Engineer: The target is a DUF6314 domain-containing protein from Paracoccaceae. Its site is a stretch of β-strands and neighbouring loops, and the design facing it is a 68-residue minibinder.

Target sequence: MGLTTQARFGGVWQTRREITDYAGGPSGRFQGLARITGVGEDMRYAEQGRLTLGQASMTAARVYLWKPEGATQVAVFFEDGAPFHRFDWGRAECESEHLCGEDHYAVRYSFAAESWHAHWRVKGPKKDYAATTRYIRA

Starting binder: MKKVTAIIDGVEYEALLEPAPSYGDNVFLLYFKDKNGEPRVLVVARDDDGNFYAELFEGMKAKIDIKE

Analyst: Every structure and binding outcome here is computed, with no experimental measurement behind it.

Engineer: Is the L42G/E58T mutant a gain, a loss or neutral for binding?

Analyst: A large predicted loss. Binder loop residue Glu58 starts with a salt bridge to target Arg62, hydrogen bonds to Tyr64 and Tyr129, and packing against Phe84, Tyr105, Trp120 and Tyr129. Binder Leu42, on strand 4, only grazes target Leu53 and Met58. The mutant has no reliable pose. Threonine may fit poorly, or glycine may loosen the strand.

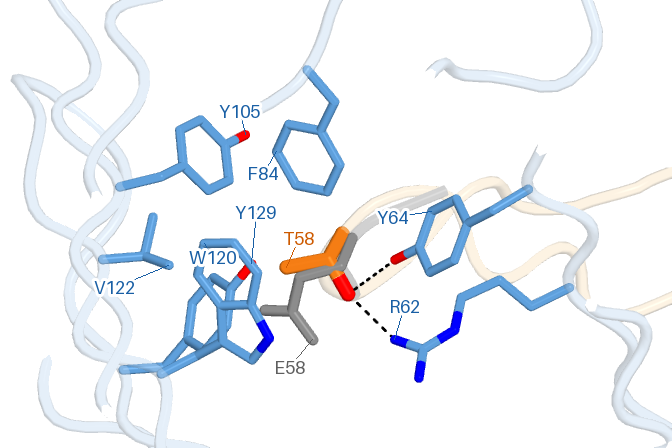
E58T near target Arg62, Tyr64 and Tyr129, with the old side chain gray, the new one orange and target residues blue. Only one of the repeated predictions is pictured each time, with dashes for its possible hydrogen bonds; some don't hold up in repeat predictions, and the text doesn't count them.

Engineer: Were the binder to carry E58D/M60S, how would it fare against the running best?

Analyst: Worse, by prediction. Binder Met60, on strand 6, rests against target Phe30, Leu51, Ala60 and Arg62. With both side chains shortened, the binder cannot be placed confidently. Aspartate keeps the charge of Glu58 but loses reach, though either replacement could be responsible.

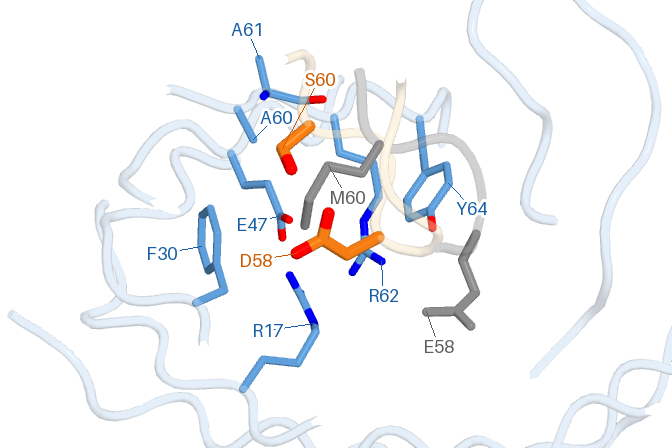
E58D/M60S laid onto the earlier pose, near target Phe30, Ala60, Arg62 and Tyr64.

Engineer: Does it bind worse than the running best after A62W?

Analyst: Yes, predicted binding is far worse. Binder Ala62, on strand 6, sits against target Met58 and Ala60. Tryptophan probably cannot fit where a methyl group does, and no dependable pose emerges.

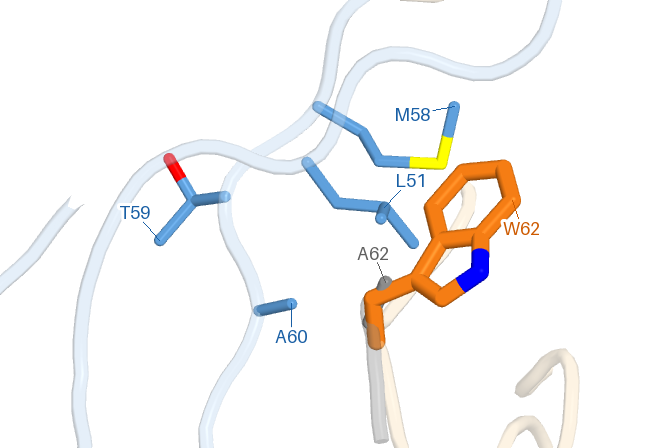
A62W beside target Met58, Thr59 and Ala60.

Engineer: How does Y23F affect recognition of the target?

Analyst: Predicted recognition is essentially the same. Either ring in this binder loop lies against target Lys126, so the hydroxyl seems dispensable. The running best keeps tyrosine.

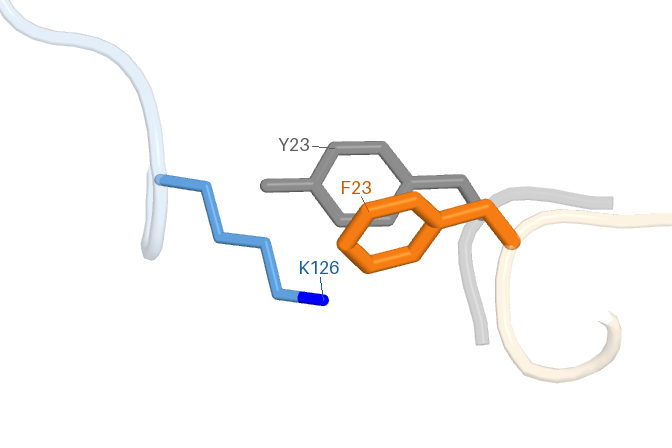
Y23F beside target Lys126.

Engineer: Is D9I bad news for binding?

Analyst: Yes, modelled binding suffers. Binder loop residue Asp9 forms a salt bridge with target Arg50 and touches Ser57. Isoleucine cannot pair with that charge, which may explain why the mutant's placement is uncertain.

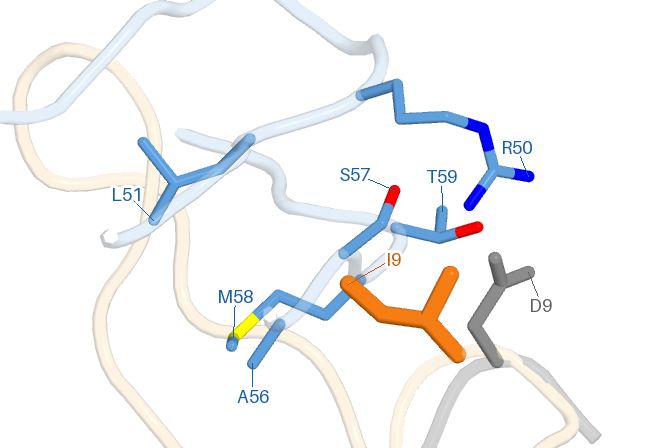
D9I laid onto the earlier pose, near target Arg50 and Ser57.

Engineer: Gain, loss or neutral for I64Y?

Analyst: A predicted loss. Binder Ile64 lies in a loop with no consistent target contact, and the tyrosine mutant has no trustworthy pose. The contacts leave this result unexplained.

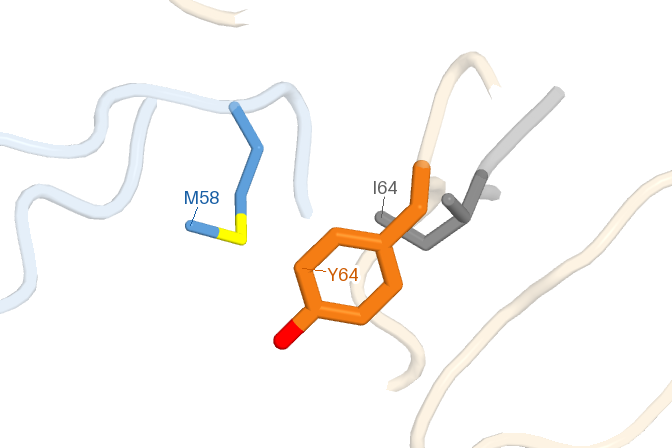
I64Y near target Met58.

Engineer: How would a binder carrying M60V fare?

Analyst: It is expected to be far worse than the running best. Binder Met60's packing around target Phe30 and Leu51 gives way to an unresolved complex. Valine is also hydrophobic, so its shape, branched next to the backbone, may be the problem.

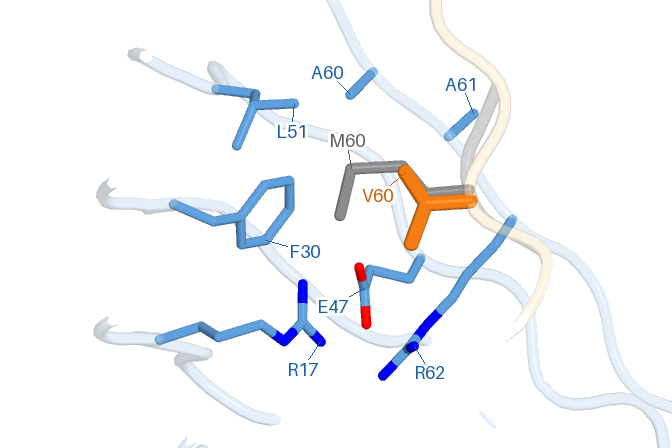
M60V among target Phe30, Leu51, Ala60 and Arg62.

Engineer: Is binding worse after S22D?

Analyst: No, it is predicted to be far better, and this becomes the running best. Binder loop residue Ser22 hydrogen-bonds to target Lys126, whereas aspartate only brushes it. Elsewhere, binder Asp9 gains packing against target Met58. Attraction between the new carboxylate and the lysine may help, but the contacts alone don't explain so large a gain.

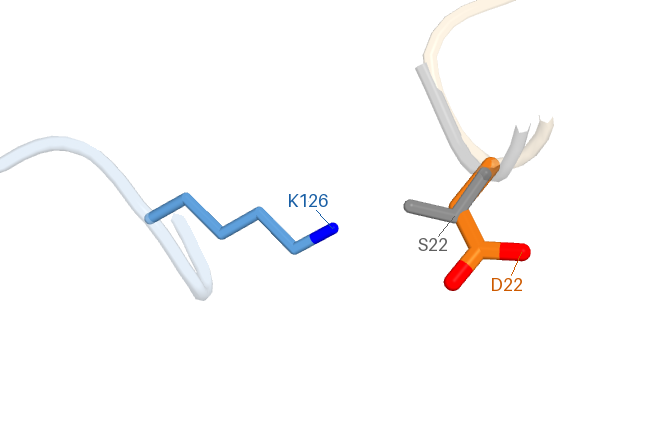
S22D beside target Lys126.

Engineer: What does F57N do to recognition?

Analyst: Modelled recognition suffers. Binder Phe57, on strand 5, nestles among target Ile19, Leu51, Leu53 and Tyr129, with its backbone bonded to Arg62. Asparagine keeps only the Tyr129 contact, and binder Met60 loses target Leu51. A small polar group seems a poor cover for this hydrophobic patch.

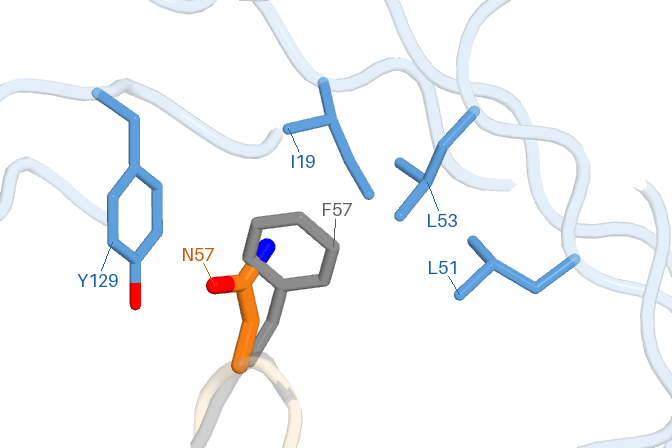
F57N among target Ile19, Leu51, Leu53 and Tyr129.

Engineer: Plainly, is N36T bad news?

Analyst: Yes, predicted binding falls. Both side chains in this binder loop touch target Gln55, but binder Asp34 loses its hydrogen bond to the Gln55 backbone. Threonine may shift the loop enough to disturb that neighbour.

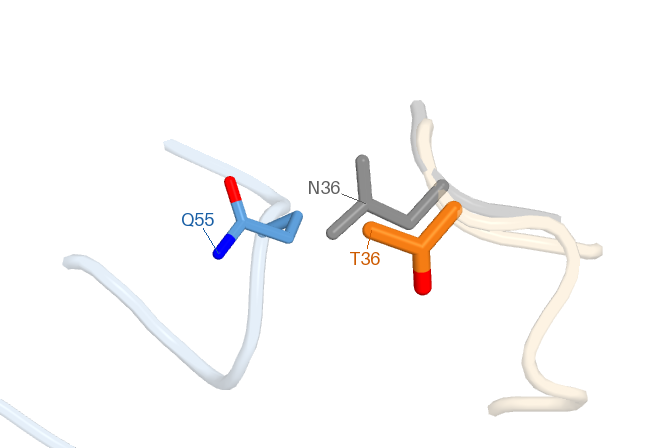
N36T beside target Gln55.

Engineer: Label R40V/E58K as gain, loss or neutral.

Analyst: A large computed loss. On binder strand 4, Arg40 leans on target Pro26, while valine merely skims Leu53. Binder Lys58 keeps the backbone bond to target Tyr64 and contacts Phe78, Phe84 and Tyr105, but loses Arg62, Trp120 and Tyr129. A positive charge near that arginine is plausibly unfavorable, although the two replacements aren't separated.

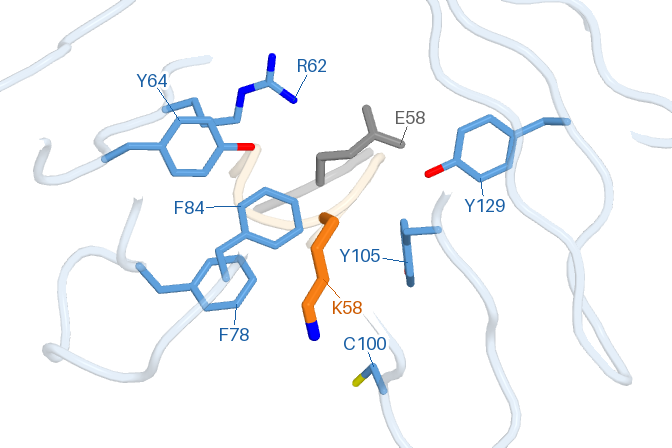
E58K near target Arg62, Tyr64, Phe78, Phe84 and Tyr105.

Engineer: With L56R, how would the binder compare with the running best?

Analyst: Far worse, in the prediction. Binder Leu56, on strand 5, meets target Leu51, and the arginine mutant finds no convincing pose. Burying a charge against that nonpolar surface is probably costly.

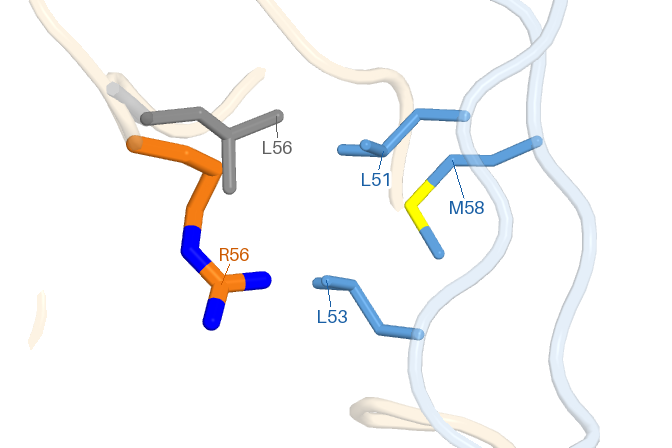
L56R near target Leu51, Leu53 and Met58.

Engineer: Does L42P/E58D make it a worse binder?

Analyst: Yes, far worse as modelled. Binder Leu42's light touch on target Leu53 and Met58, and binder Glu58's network around target Arg62, give way to an uncertain placement. Proline lacks the backbone hydrogen used in strand pairing, and aspartate may suit the aromatic surroundings poorly. Either could contribute.

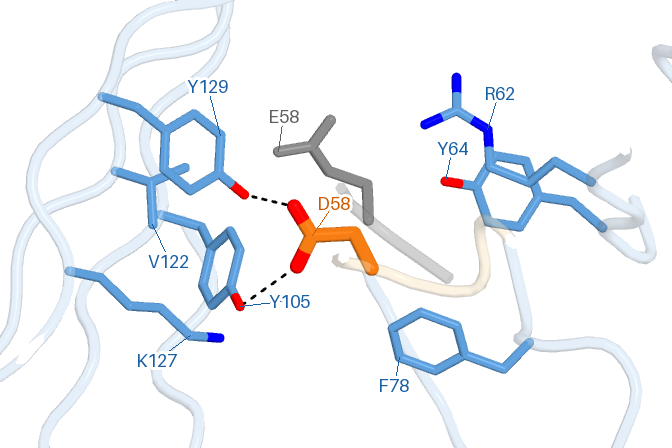
E58D near target Arg62, Tyr64, Tyr105 and Tyr129.

Engineer: Help me understand the effect of E58L/M60S on recognition.

Analyst: Predicted recognition improves, and both replacements join S22D in the running best. Binder Leu58 gives up the salt bridge and target Phe84, but still packs with Tyr105, Trp120 and Tyr129, and its backbone bonds to Tyr64 and Tyr129. Binder Ser60 sheds most of methionine's packing, stays against target Arg62 and hydrogen-bonds to the Ala61 backbone.

Elsewhere, binder Asp9 gains packing and a backbone bond with target Thr59, and binder Leu56 reaches target Met58. Binder Phe57 and Ala62 lose target Leu51 and Ala60, respectively. Leucine plausibly suits the aromatic pocket while serine secures the neighbouring strand, but the credit belongs to the pair.

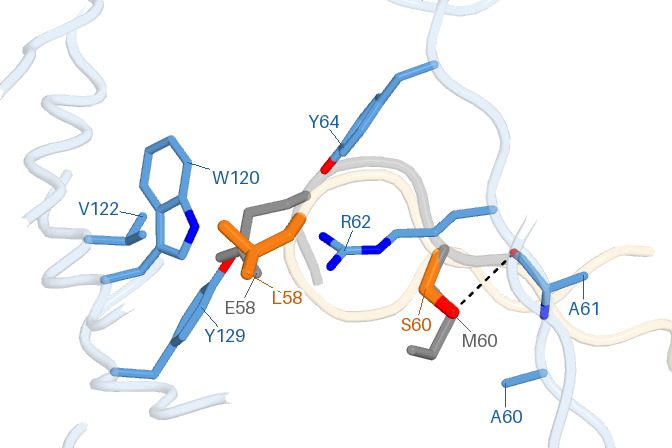
E58L/M60S near target Ala61, Arg62, Tyr64, Trp120 and Tyr129.

Engineer: Is D9P bad news for binding?

Analyst: Yes, predicted binding drops sharply. Binder Asp9's salt bridge to target Arg50 and hydrogen bonds to Thr59 disappear, leaving proline against Met58 alone. Binder Phe32, Asp34 and Leu56 also lose interactions with target Ala56, Gln55 and Met58, respectively. Proline removes the carboxylate and may reshape the loop too.

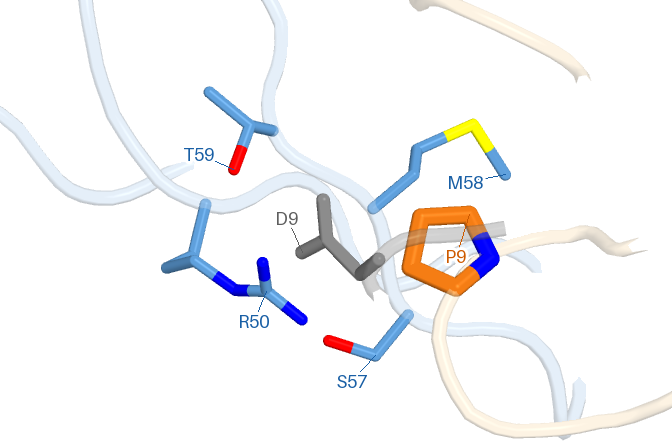
D9P near target Arg50, Met58 and Thr59.

Engineer: Is L58D a gain, a loss or neutral?

Analyst: A large predicted loss. Binder Leu58's aromatic packing and backbone bonds vanish, aspartate makes no lasting contact, and the binder adopts a different pose. A short charged side chain probably pays heavily for leaving water here, whereas the longer glutamate can both pack and reach target Arg62.

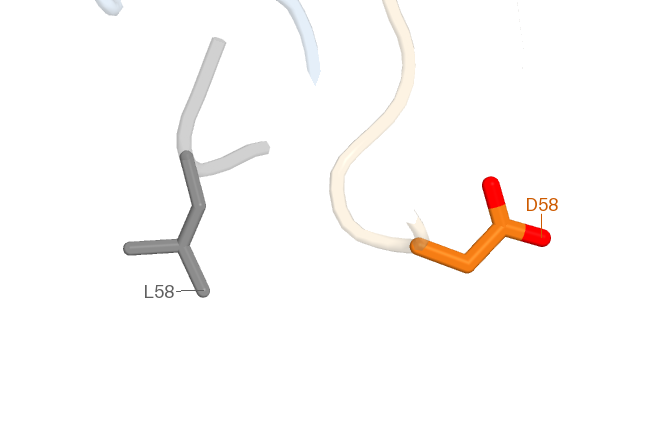
L58D with the old binder laid onto the new pose, and no target residue close enough to draw.

Engineer: Were the binder to carry K61I, how would it fare?

Analyst: It is expected to be worse than the running best. Both residues, on binder strand 6, pair backbone to backbone with target Ala61. However, binder Asp9 loses its packing on target Thr59 and its bond to that residue's backbone, suggesting an indirect cost.

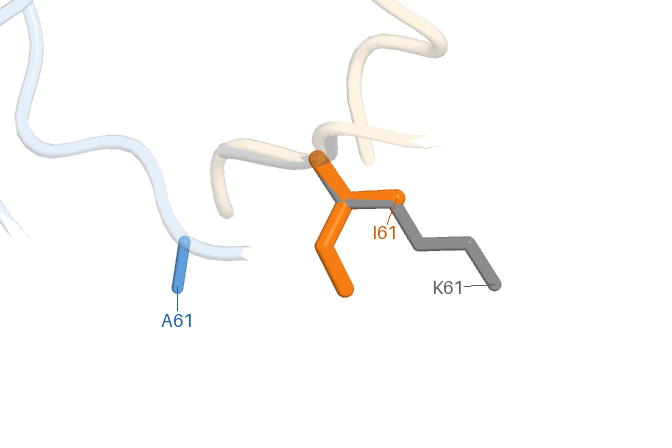
K61I beside target Ala61.

Engineer: Is it a worse binder after R40L?

Analyst: No, predicted binding is better, and the replacement is kept. Binder Leu40 rests on target Pro26 as arginine does, while binder Phe32 loses target Ala56. Leucine may match the nonpolar proline ring without bringing a charge, but no added contact explains the gain.

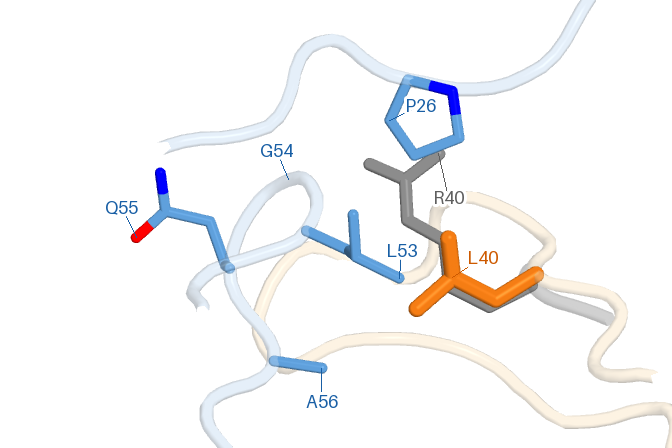
R40L near target Pro26, Leu53 and Ala56.

Engineer: Which design is best overall?

Analyst: The one carrying S22D/R40L/E58L/M60S. It is predicted to bind far better than the start, with a confidently modelled interface.

Final binder: MKKVTAIIDGVEYEALLEPAPDYGDNVFLLYFKDKNGEPLVLVVARDDDGNFYAELFLGSKAKIDIKE

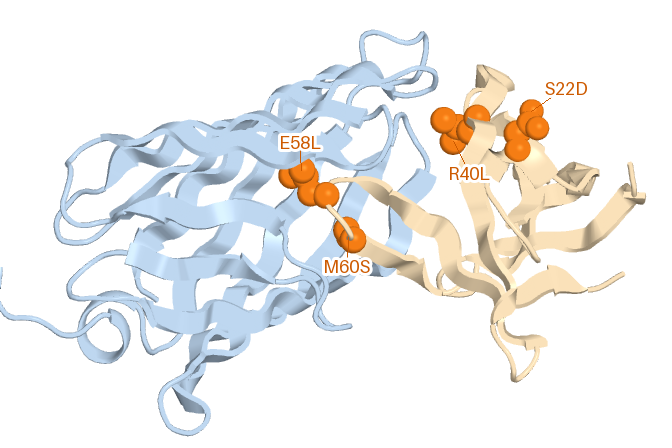
The final complex, with the target pale blue, the binder pale orange and side chains that differ from the start as orange spheres.

Engineer: What does this target want from a binder?

Analyst: The predictions favor a hydrophobic centre: binder Leu56 against target Leu51 and Met58, binder Phe57 over target Ile19, Leu51, Leu53 and Tyr129, and binder Leu58 among target Tyr105, Trp120 and Tyr129. That last leucine is favored together with binder Ser60, which joins the backbone of binder Lys61 in bonding to target Ala61. Binder position 62 does better small.

Around the edge, they favor binder Asp9 for target Arg50 and Thr59, binder Asp22 near target Lys126, binder Asn36 by target Gln55, and binder Leu40 on target Pro26. Binder position 23 accepts tyrosine or phenylalanine.

On the binder, they argue against arginine at 56, asparagine at 57, aspartate at 58, valine at 60, isoleucine at 61, tryptophan at 62, tyrosine at 64 and losing the carboxylate at 9. Glycine or proline at 42 and lysine or threonine at 58 also look risky, though that evidence comes only from paired replacements.